The starting design is a 124-residue nanobody that sits against the ORF6C domain-containing protein from Lysinibacillus, using its three CDR loops and one framework residue. All structures and outcomes described here are computed, and none comes from an experiment.

Target sequence: MPVLQQGECRRLRTAIGARIYQLTTIKGAQGPLYKALYSALKERYHVDSYSSIHPKDLQDAIRFVESWKG

Starting nanobody: QVQLVESGGGLVQTGDSLRLSCAASGRTSSILWMGWFRQAPGKERELVAAIYVSLGITYYADFAKGRFTISRDNAKNMLYLRMSSLKPEDTAVYYCAAMYLSRSPSEDSRYEYWGQGTQVTVSS

In silico complex, binder last:
């Protein structure tokens, strides 16, 4: 089963980081938001890790992250 | 487009508890964070506690951990700060604040709304 490659994982992680920074500049609050966003990705794509997302879903995952608020 | 009004401040003694309230009105559905800040004379305004509205995630400054509790009543659009074990160094004007993101996708902007503040004075 195809999963995200290293470069694709990096692209998704970059989008995640950019989104969390938009949602808060309070450093102590970023950890819980990261945890919540990674959990949302796992639920949306029915995977145990974001790195197991199918490569065909990468752009959808990035769009999901870019609009995510919780 | 959001109005914030604090209440519940006053003069208390060391060791007392006090609950501050903040009534939010207007377009409150876009709020990402609400929080309490304080400013003592001659000092910079500092974060006390914050809550991420949609997820209920809380954050506390080190001096507030274990003594203060932030909470929100969504139905009443109320933000609370319960302060216990108060000390003279907690003397300050306490401000309610709210933040949301701009709706413009080409320009991310944070808008902050602030109340007028409520004075808390803790005597020794």
């Amino acid at each position: 089963m195809p999963v995200l490659q290293q470069g694709e994982c990096r692209r998704l992680r970059t989008a995640i980081g950019a989104r969390i920074y938009q949602l808060t500049t309070i450093k102590g609050a970023q950890g819980p938001l990261y945890k919540a966003l990674y959990s949302a990705l796992k639920e949306r794509y029915h995977v145990d890790s974001y790195s197991s997302i199918h490569p065909k879903d990468l752009q959808d995952a990035i769009r999901f992250v870019e609009s995510w608020k919780g | 487009q959001v109005q914030l009004v604090e209440s519940g401040g006053g003069l208390v003694q060391t060791g007392d508890s006090l609950r501050l309230s903040c009534a939010a009105s207007g377009r409150t559905s876009s709020i990402l964070w609400m929080g309490w800040f304080r400013q003592a004379p001659g000092k910079e305004r500092e974060l006390v506690a914050a809550i991420y509205v949609s997820l209920g995630i809380t954050y506390y400054a080190d001096f507030a951990k274990g003594r203060f509790t932030i909470s929100r009543d969504n139905a009443k659009n109320m933000l609370y700060l319960r302060m216990s074990s108060l000390k003279p160094e907690d003397t300050a004007v306490y401000y309610c604040a709210a933040m949301y993101l701009s709706r413009s996708p080409s320009e991310d902007s944070r808008y902050e709304y602030w109340g007028q503040g409520t004075q808390v004075t803790v005597s020794s």

Residues are numbered sequentially along each chain, without an antibody numbering scheme. The target presents two helical stretches, the loop from Thr24 to Gly28 between them, and a C-terminal tail. In CDR1, binder Trp33 hydrogen-bonds to the backbone of target Leu23 and packs on Thr24 and Ala29, while binder Leu32 rests on target Lys69. In CDR2, Tyr52 and Ser54 hydrogen-bond to the backbone of that lysine, Leu55 covers target Trp68 and Gly70, and Ile57 lies on target Pro32 and Leu33. Binder Tyr59 and framework Leu47 meet target Ile26, and Arg110 in CDR3 bonds to the backbone of target Tyr21 and Gln22. Each variant below carries substitutions in the binder and is compared with the incumbent, the best design up to that point.

The predicted effect of P105G on target engagement is a large improvement over the starting design. Pro105 in CDR3 has no steady target contact, and glycine only grazes target Thr25. The new contacts come from binder Glu107, which now packs on target Thr24 and hydrogen-bonds to it and to the Thr25 backbone. Removing the rigid proline ring probably lets CDR3 settle against the target loop. This variant becomes the incumbent.

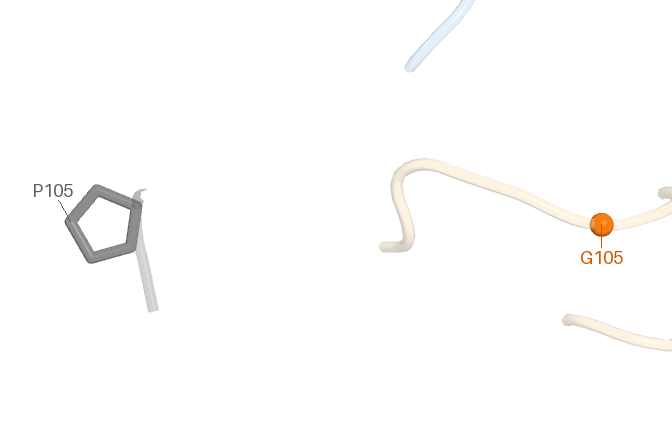
P105G, with no target residue near enough to draw and the old binder laid onto the new pose; close-ups show old side chains in gray, new ones in orange and target residues in blue. Each close-up shows one of several predicted models, with close polar atoms joined by dashes; a bond that most other predictions lack is treated as absent in the text.

The computed consequence of E107T is essentially preserved binding. Glu107 bonds to target Thr24 and Thr25 and packs on Thr24 and Ile26, whereas the shorter threonine only brushes Gln22. Binder Arg110 also loses its bond to the Gln22 backbone. The glutamate's contacts therefore seem dispensable, and are unlikely to explain the benefit of Gly105 by themselves. The incumbent stays.

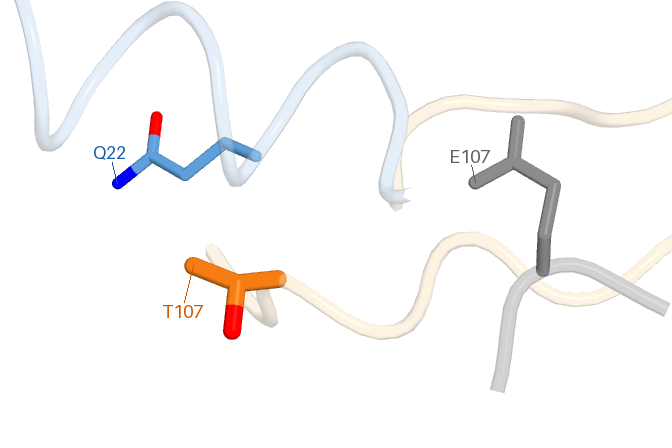
E107T beside target Gln22, with the old binder laid onto the new pose.

If I57F is made in the incumbent, predicted binding goes down. Phenylalanine packs on the same target residues as isoleucine, Pro32 and Leu33, while binder Glu107 stops packing on target Thr24. The contacts say little about the cause, though a flat ring may fit this helical surface less well than a branched aliphatic chain. Ile57 is retained.

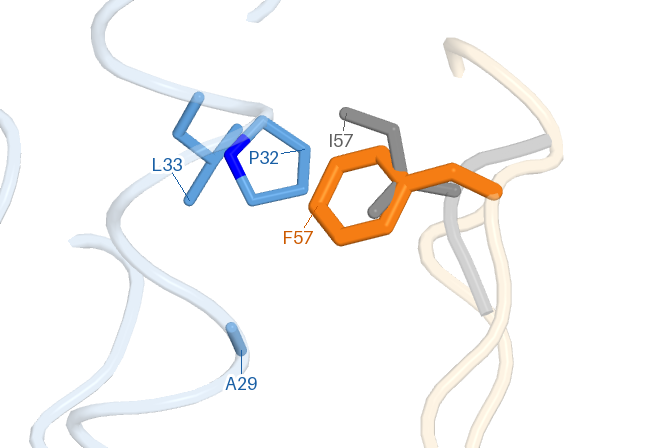
I57F with target Ala29, Pro32 and Leu33.

The model estimates that Y59D greatly diminishes binding. Tyr59 in CDR2 packs on target Ile26 and Gly28, but aspartate reaches only Ile26. The pose shifts, bringing binder Trp33 onto Ile26 and pulling Glu107 off target Thr24 and Thr25. A carboxylate is costly to strip of water beside a nonpolar side chain, which plausibly accounts for the loss. The substitution is dropped.

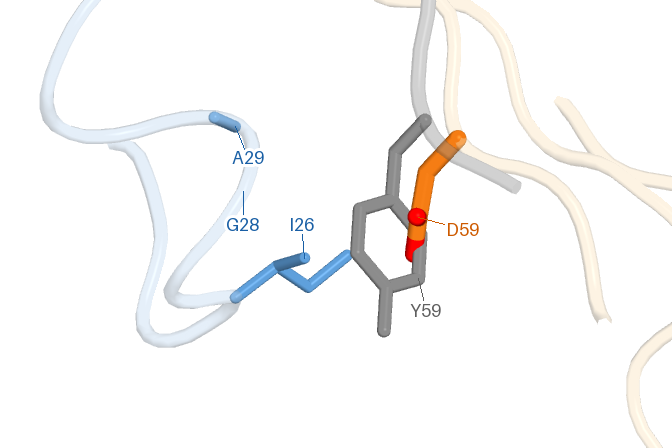
Y59D with target Ile26, Gly28 and Ala29.

Taken together, W33S and L55Q appear to disfavor binding strongly in the prediction. The variant cannot be placed reliably on the target, and it is discarded. Serine lacks the indole that bonds to the target Leu23 backbone and covers Thr24 and Ala29, and glutamine puts a polar amide where leucine meets target Trp68 and Gly70. Either change could be responsible.

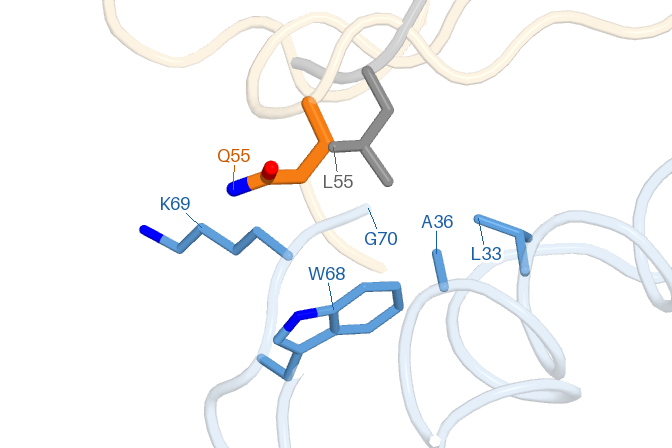
The L55Q substitution with target Leu33, Ala36, Trp68, Lys69 and Gly70.

The modelled effect of L32F is sharply reduced engagement. In the incumbent, Leu32 touches both Leu23 and Lys69 of the target, while phenylalanine keeps only Leu23. The binder shifts, so that its Trp33 loses target Leu23 and Thr24 and its Ile57 loses target Leu33. New packing of binder Phe37, Leu47 and Tyr59 on target Ile26, Gly28 and Pro32, respectively, does not compensate. The ring may be too bulky for this site, and Leu32 stays.

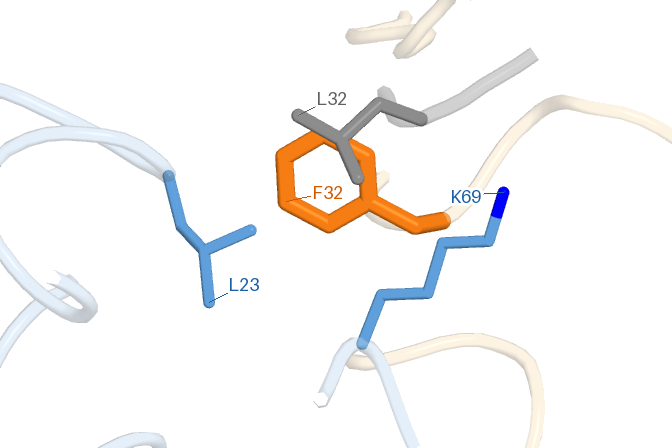
L32F with target Leu23 and Lys69.

The predicted consequence of S102L is weakened binding. Ser102 in CDR3 has no steady contact, whereas leucine packs on target Gln22 and Leu23. At the same time, binder Leu32 loses its hold on Leu23. The new side chain seems to compete for a surface that is already served, and it is not carried forward.

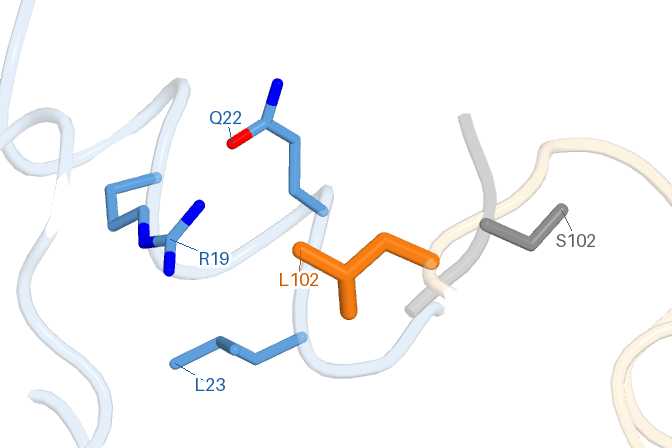
S102L with target Arg19, Gln22 and Leu23.

With G105V, computed binding falls steeply. Gly105 barely reaches target Thr25, yet replacing it with valine leaves no dependable model of the complex. Valine and proline both restrict the backbone and both fare far worse than glycine here, suggesting that CDR3 needs the flexibility or small size of glycine. Gly105 remains.

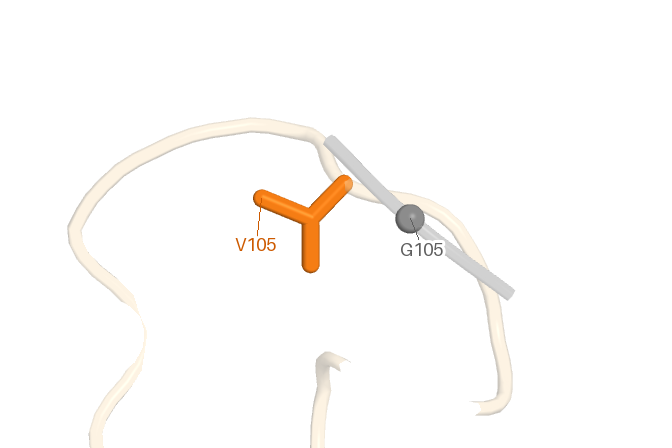
G105V, with no target residue near enough to draw.

The model estimates that E107Y leaves binding about unchanged. Tyrosine gives up the glutamate's contacts with target Thr24, Thr25 and Ile26 and packs on Tyr21 instead, and binder Arg110 again loses its bond to the Gln22 backbone. Acidic, small polar and aromatic residues perform alike, so position 107 looks permissive. The incumbent keeps its glutamate.

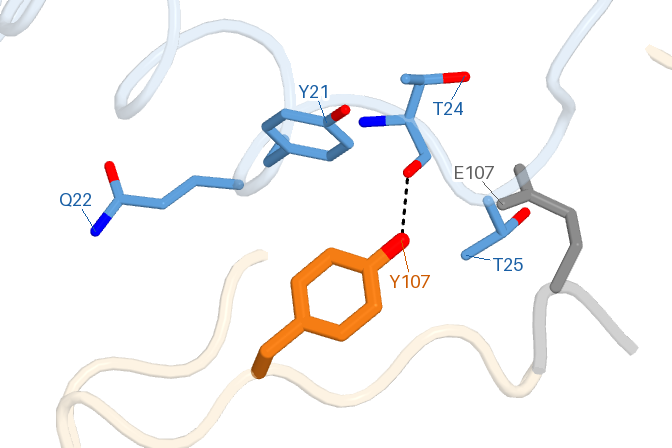
E107Y with target Tyr21, Gln22, Thr24 and Thr25, the old binder laid onto the new pose.

On its own, R110Y is predicted to disfavor binding strongly. Arg110 bonds to the backbone of target Gln22, while tyrosine bonds to the backbone of both Gln22 and Leu23 and packs on both. However, the pose shifts and binder Glu107 leaves target Thr24 and Thr25. Since those contacts are expendable in other variants, the shift is the likelier problem: the stiff ring may gain local contacts at the expense of the overall fit. Arg110 is kept.

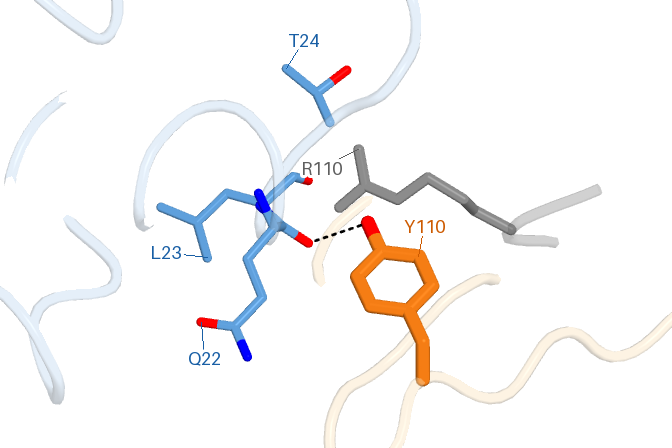
R110Y with target Gln22, Leu23 and Thr24, the old binder laid onto the new pose.

The effect of L55A on predicted engagement is a large reduction. Alanine is too short to replace the leucine's packing on target Trp68 and Gly70, and no reliable pose emerges. This single substitution isolates position 55 and suggests that hydrophobic bulk against the target's tail anchors the complex. The incumbent is unchanged.

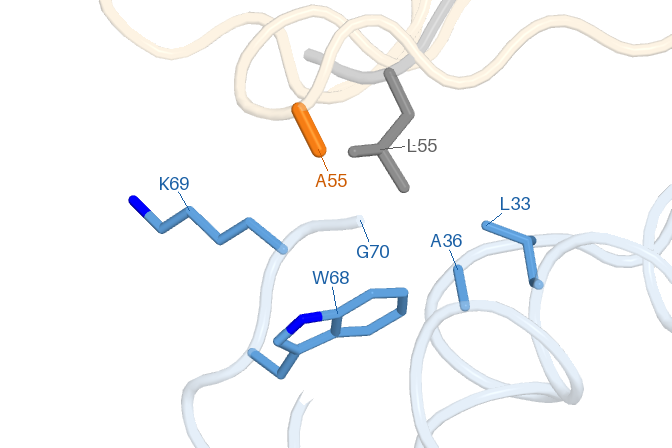
L55A with target Leu33, Ala36, Trp68, Lys69 and Gly70.

The computed consequence of pairing I57F with L101I is weaker binding. Phe57 again lies on target Pro32 and Leu33, and binder Glu107 again stops packing on target Thr24. In CDR3, Leu101 touches target Gln22, but isoleucine makes no steady contact. The result resembles that of I57F alone, so L101I offers no evident rescue. Neither is adopted.

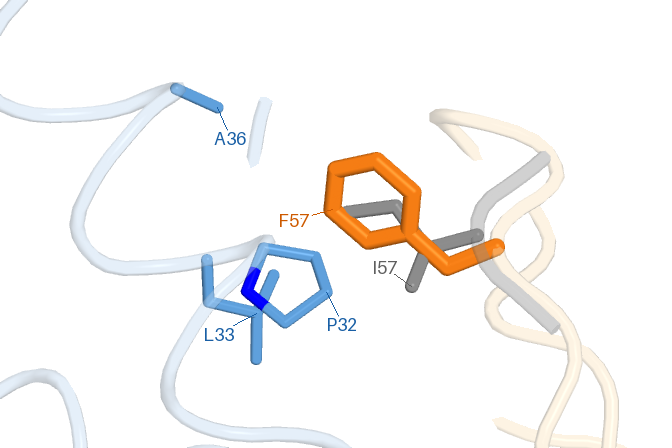
The I57F substitution with target Pro32, Leu33 and Ala36.

If L32Y and R103E are made together, predicted binding goes down markedly. Tyr32 retains the leucine's contacts with target Leu23 and Lys69, and position 103 has no steady contact as either arginine or glutamate. Binder Glu107 loses target Thr24 and Thr25, but that scarcely explains so large a drop. The outcome agrees with the poor showing of an aromatic ring in L32F, although the charge reversal in CDR3 may contribute. The pair is set aside.

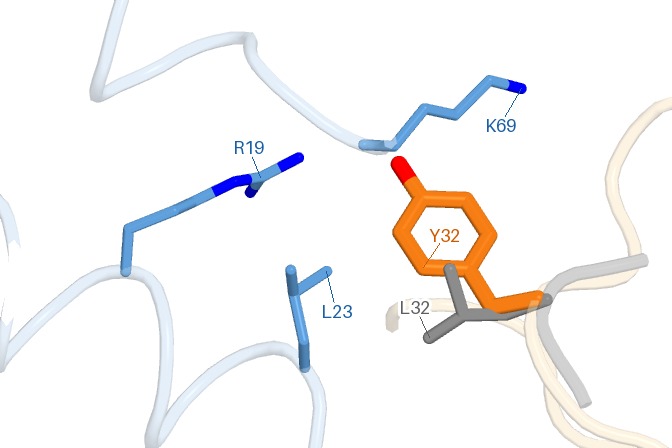
The L32Y substitution with target Arg19, Leu23 and Lys69.

The model estimates that Y111F boosts binding. Tyr111 in CDR3 has no steady contact, while phenylalanine packs on target Ile26. Nearby, binder Asp108 gains a hydrogen bond to target Tyr21 and packs on Tyr21 and Thr25, as Glu107 releases Thr24 and Thr25. Without its hydroxyl, the ring can presumably lie against the nonpolar isoleucine more easily. This variant, carrying P105G and Y111F, is the new incumbent.

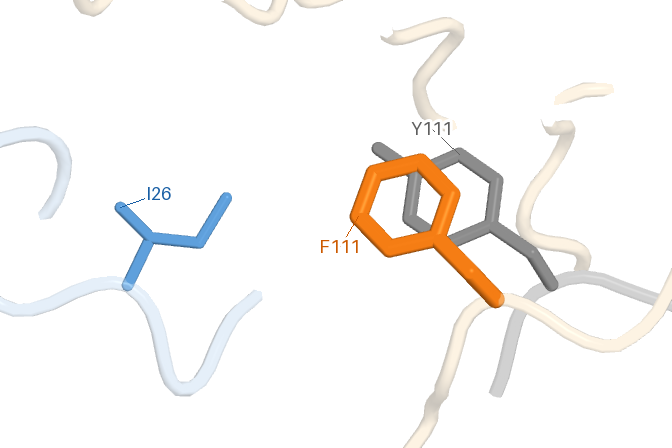
Y111F with target Ile26.

In combination, W33Y and S54D are predicted to disfavor binding strongly. No trustworthy pose is found, and the incumbent stands. Tyrosine is aromatic but may not reproduce the indole's reach and its bond to the target Leu23 backbone. Aspartate, unlike serine, cannot ordinarily donate a hydrogen bond, and it brings negative charge near the target's C-terminus in place of the serine that bonds to the Lys69 backbone. The two effects cannot be separated.

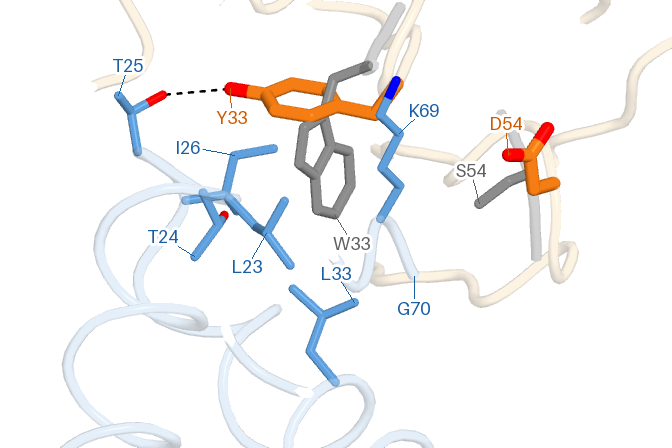
W33Y and S54D with target residues including Leu23, Thr24, Ile26, Lys69 and Gly70.

The modelled effect of W33L with Y52L is greatly reduced engagement. Again the binder has no reliable placement. Trp33 and Tyr52 each combine packing with a hydrogen bond to the target backbone, the first at Leu23 and the second at Lys69, and Tyr52 also covers target Leu33. Leucine keeps hydrophobic character but has no polar side-chain atom, so both bonds are probably forfeited. Both aromatic residues are retained.

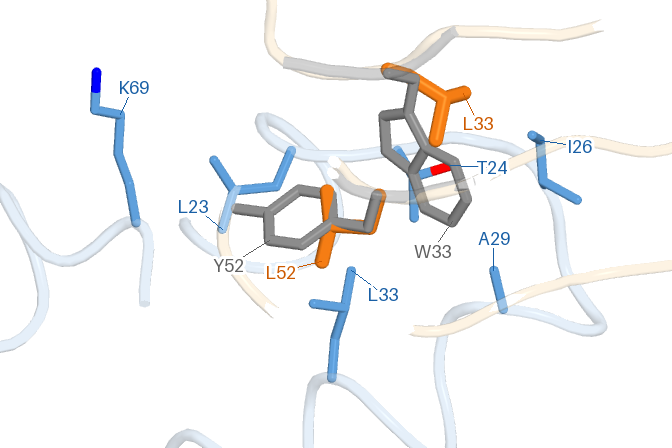
W33L and Y52L with target Leu23, Thr24, Ile26, Ala29, Leu33 and Lys69, the variant laid onto the earlier design's pose.

The predicted consequence of S54Y with Y59I is strengthened binding. Ser54 bonds only to the backbone of target Lys69, whereas tyrosine both hydrogen-bonds to the lysine and packs on it. Ile59 keeps target Ile26 and exchanges Gly28 for Ala29. In CDR3, Met99 joins the packing on Ile26, and the Ser109 backbone bonds to target Thr25. Better coverage of the lysine and closer nonpolar packing around Ile26 are both plausible causes, and neither substitution can be credited alone. The variant becomes the incumbent.

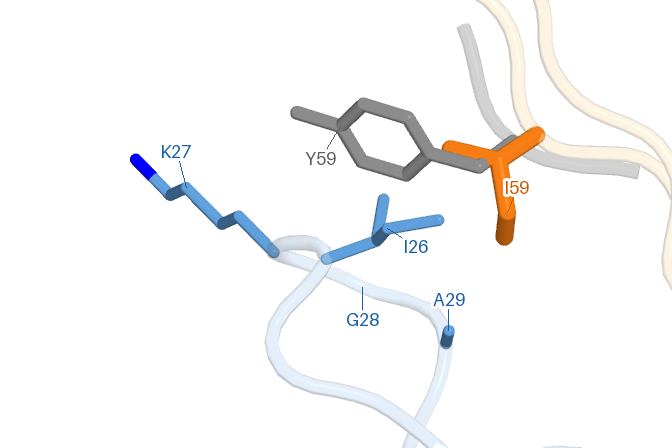
The Y59I substitution with target Ile26, Lys27, Gly28 and Ala29.

The best design overall carries S54Y, Y59I, P105G and Y111F. It is predicted to bind far better than the starting nanobody, with a confidently modelled interface.

Final nanobody: QVQLVESGGGLVQTGDSLRLSCAASGRTSSILWMGWFRQAPGKERELVAAIYVYLGITIYADFAKGRFTISRDNAKNMLYLRMSSLKPEDTAVYYCAAMYLSRSGSEDSRFEYWGQGTQVTVSS

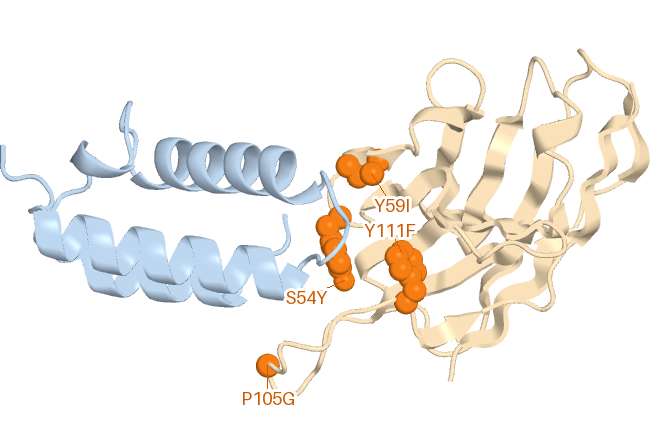
The final complex, with the target in pale blue, the binder in pale orange and the side chains that differ from the start as orange spheres.

For this target, the predictions favor a nonpolar enclosure around Ile26, supplied by binder Trp33, Ile59, Met99 and Phe111, together with a grip on the C-terminal tail. That grip uses leucine at position 55 on target Trp68 and Gly70, and tyrosines at 52 and 54 on target Lys69. Trp33 also bonds to the target Leu23 backbone, and every variant replacing it lacks a reliable pose, although each carries a second substitution. Branched aliphatic residues are preferred at 32, against target Leu23, and at 57, against target Pro32 and Leu33. In CDR3, the predictions favor glycine at 105, serine over leucine at 102 and arginine over tyrosine at 110, while 107 tolerates varied chemistry. They disfavor aromatic rings at 32 and 57, aspartate at 59, a shortened side chain at 55, a constrained backbone at 105, and added contacts that displace existing ones.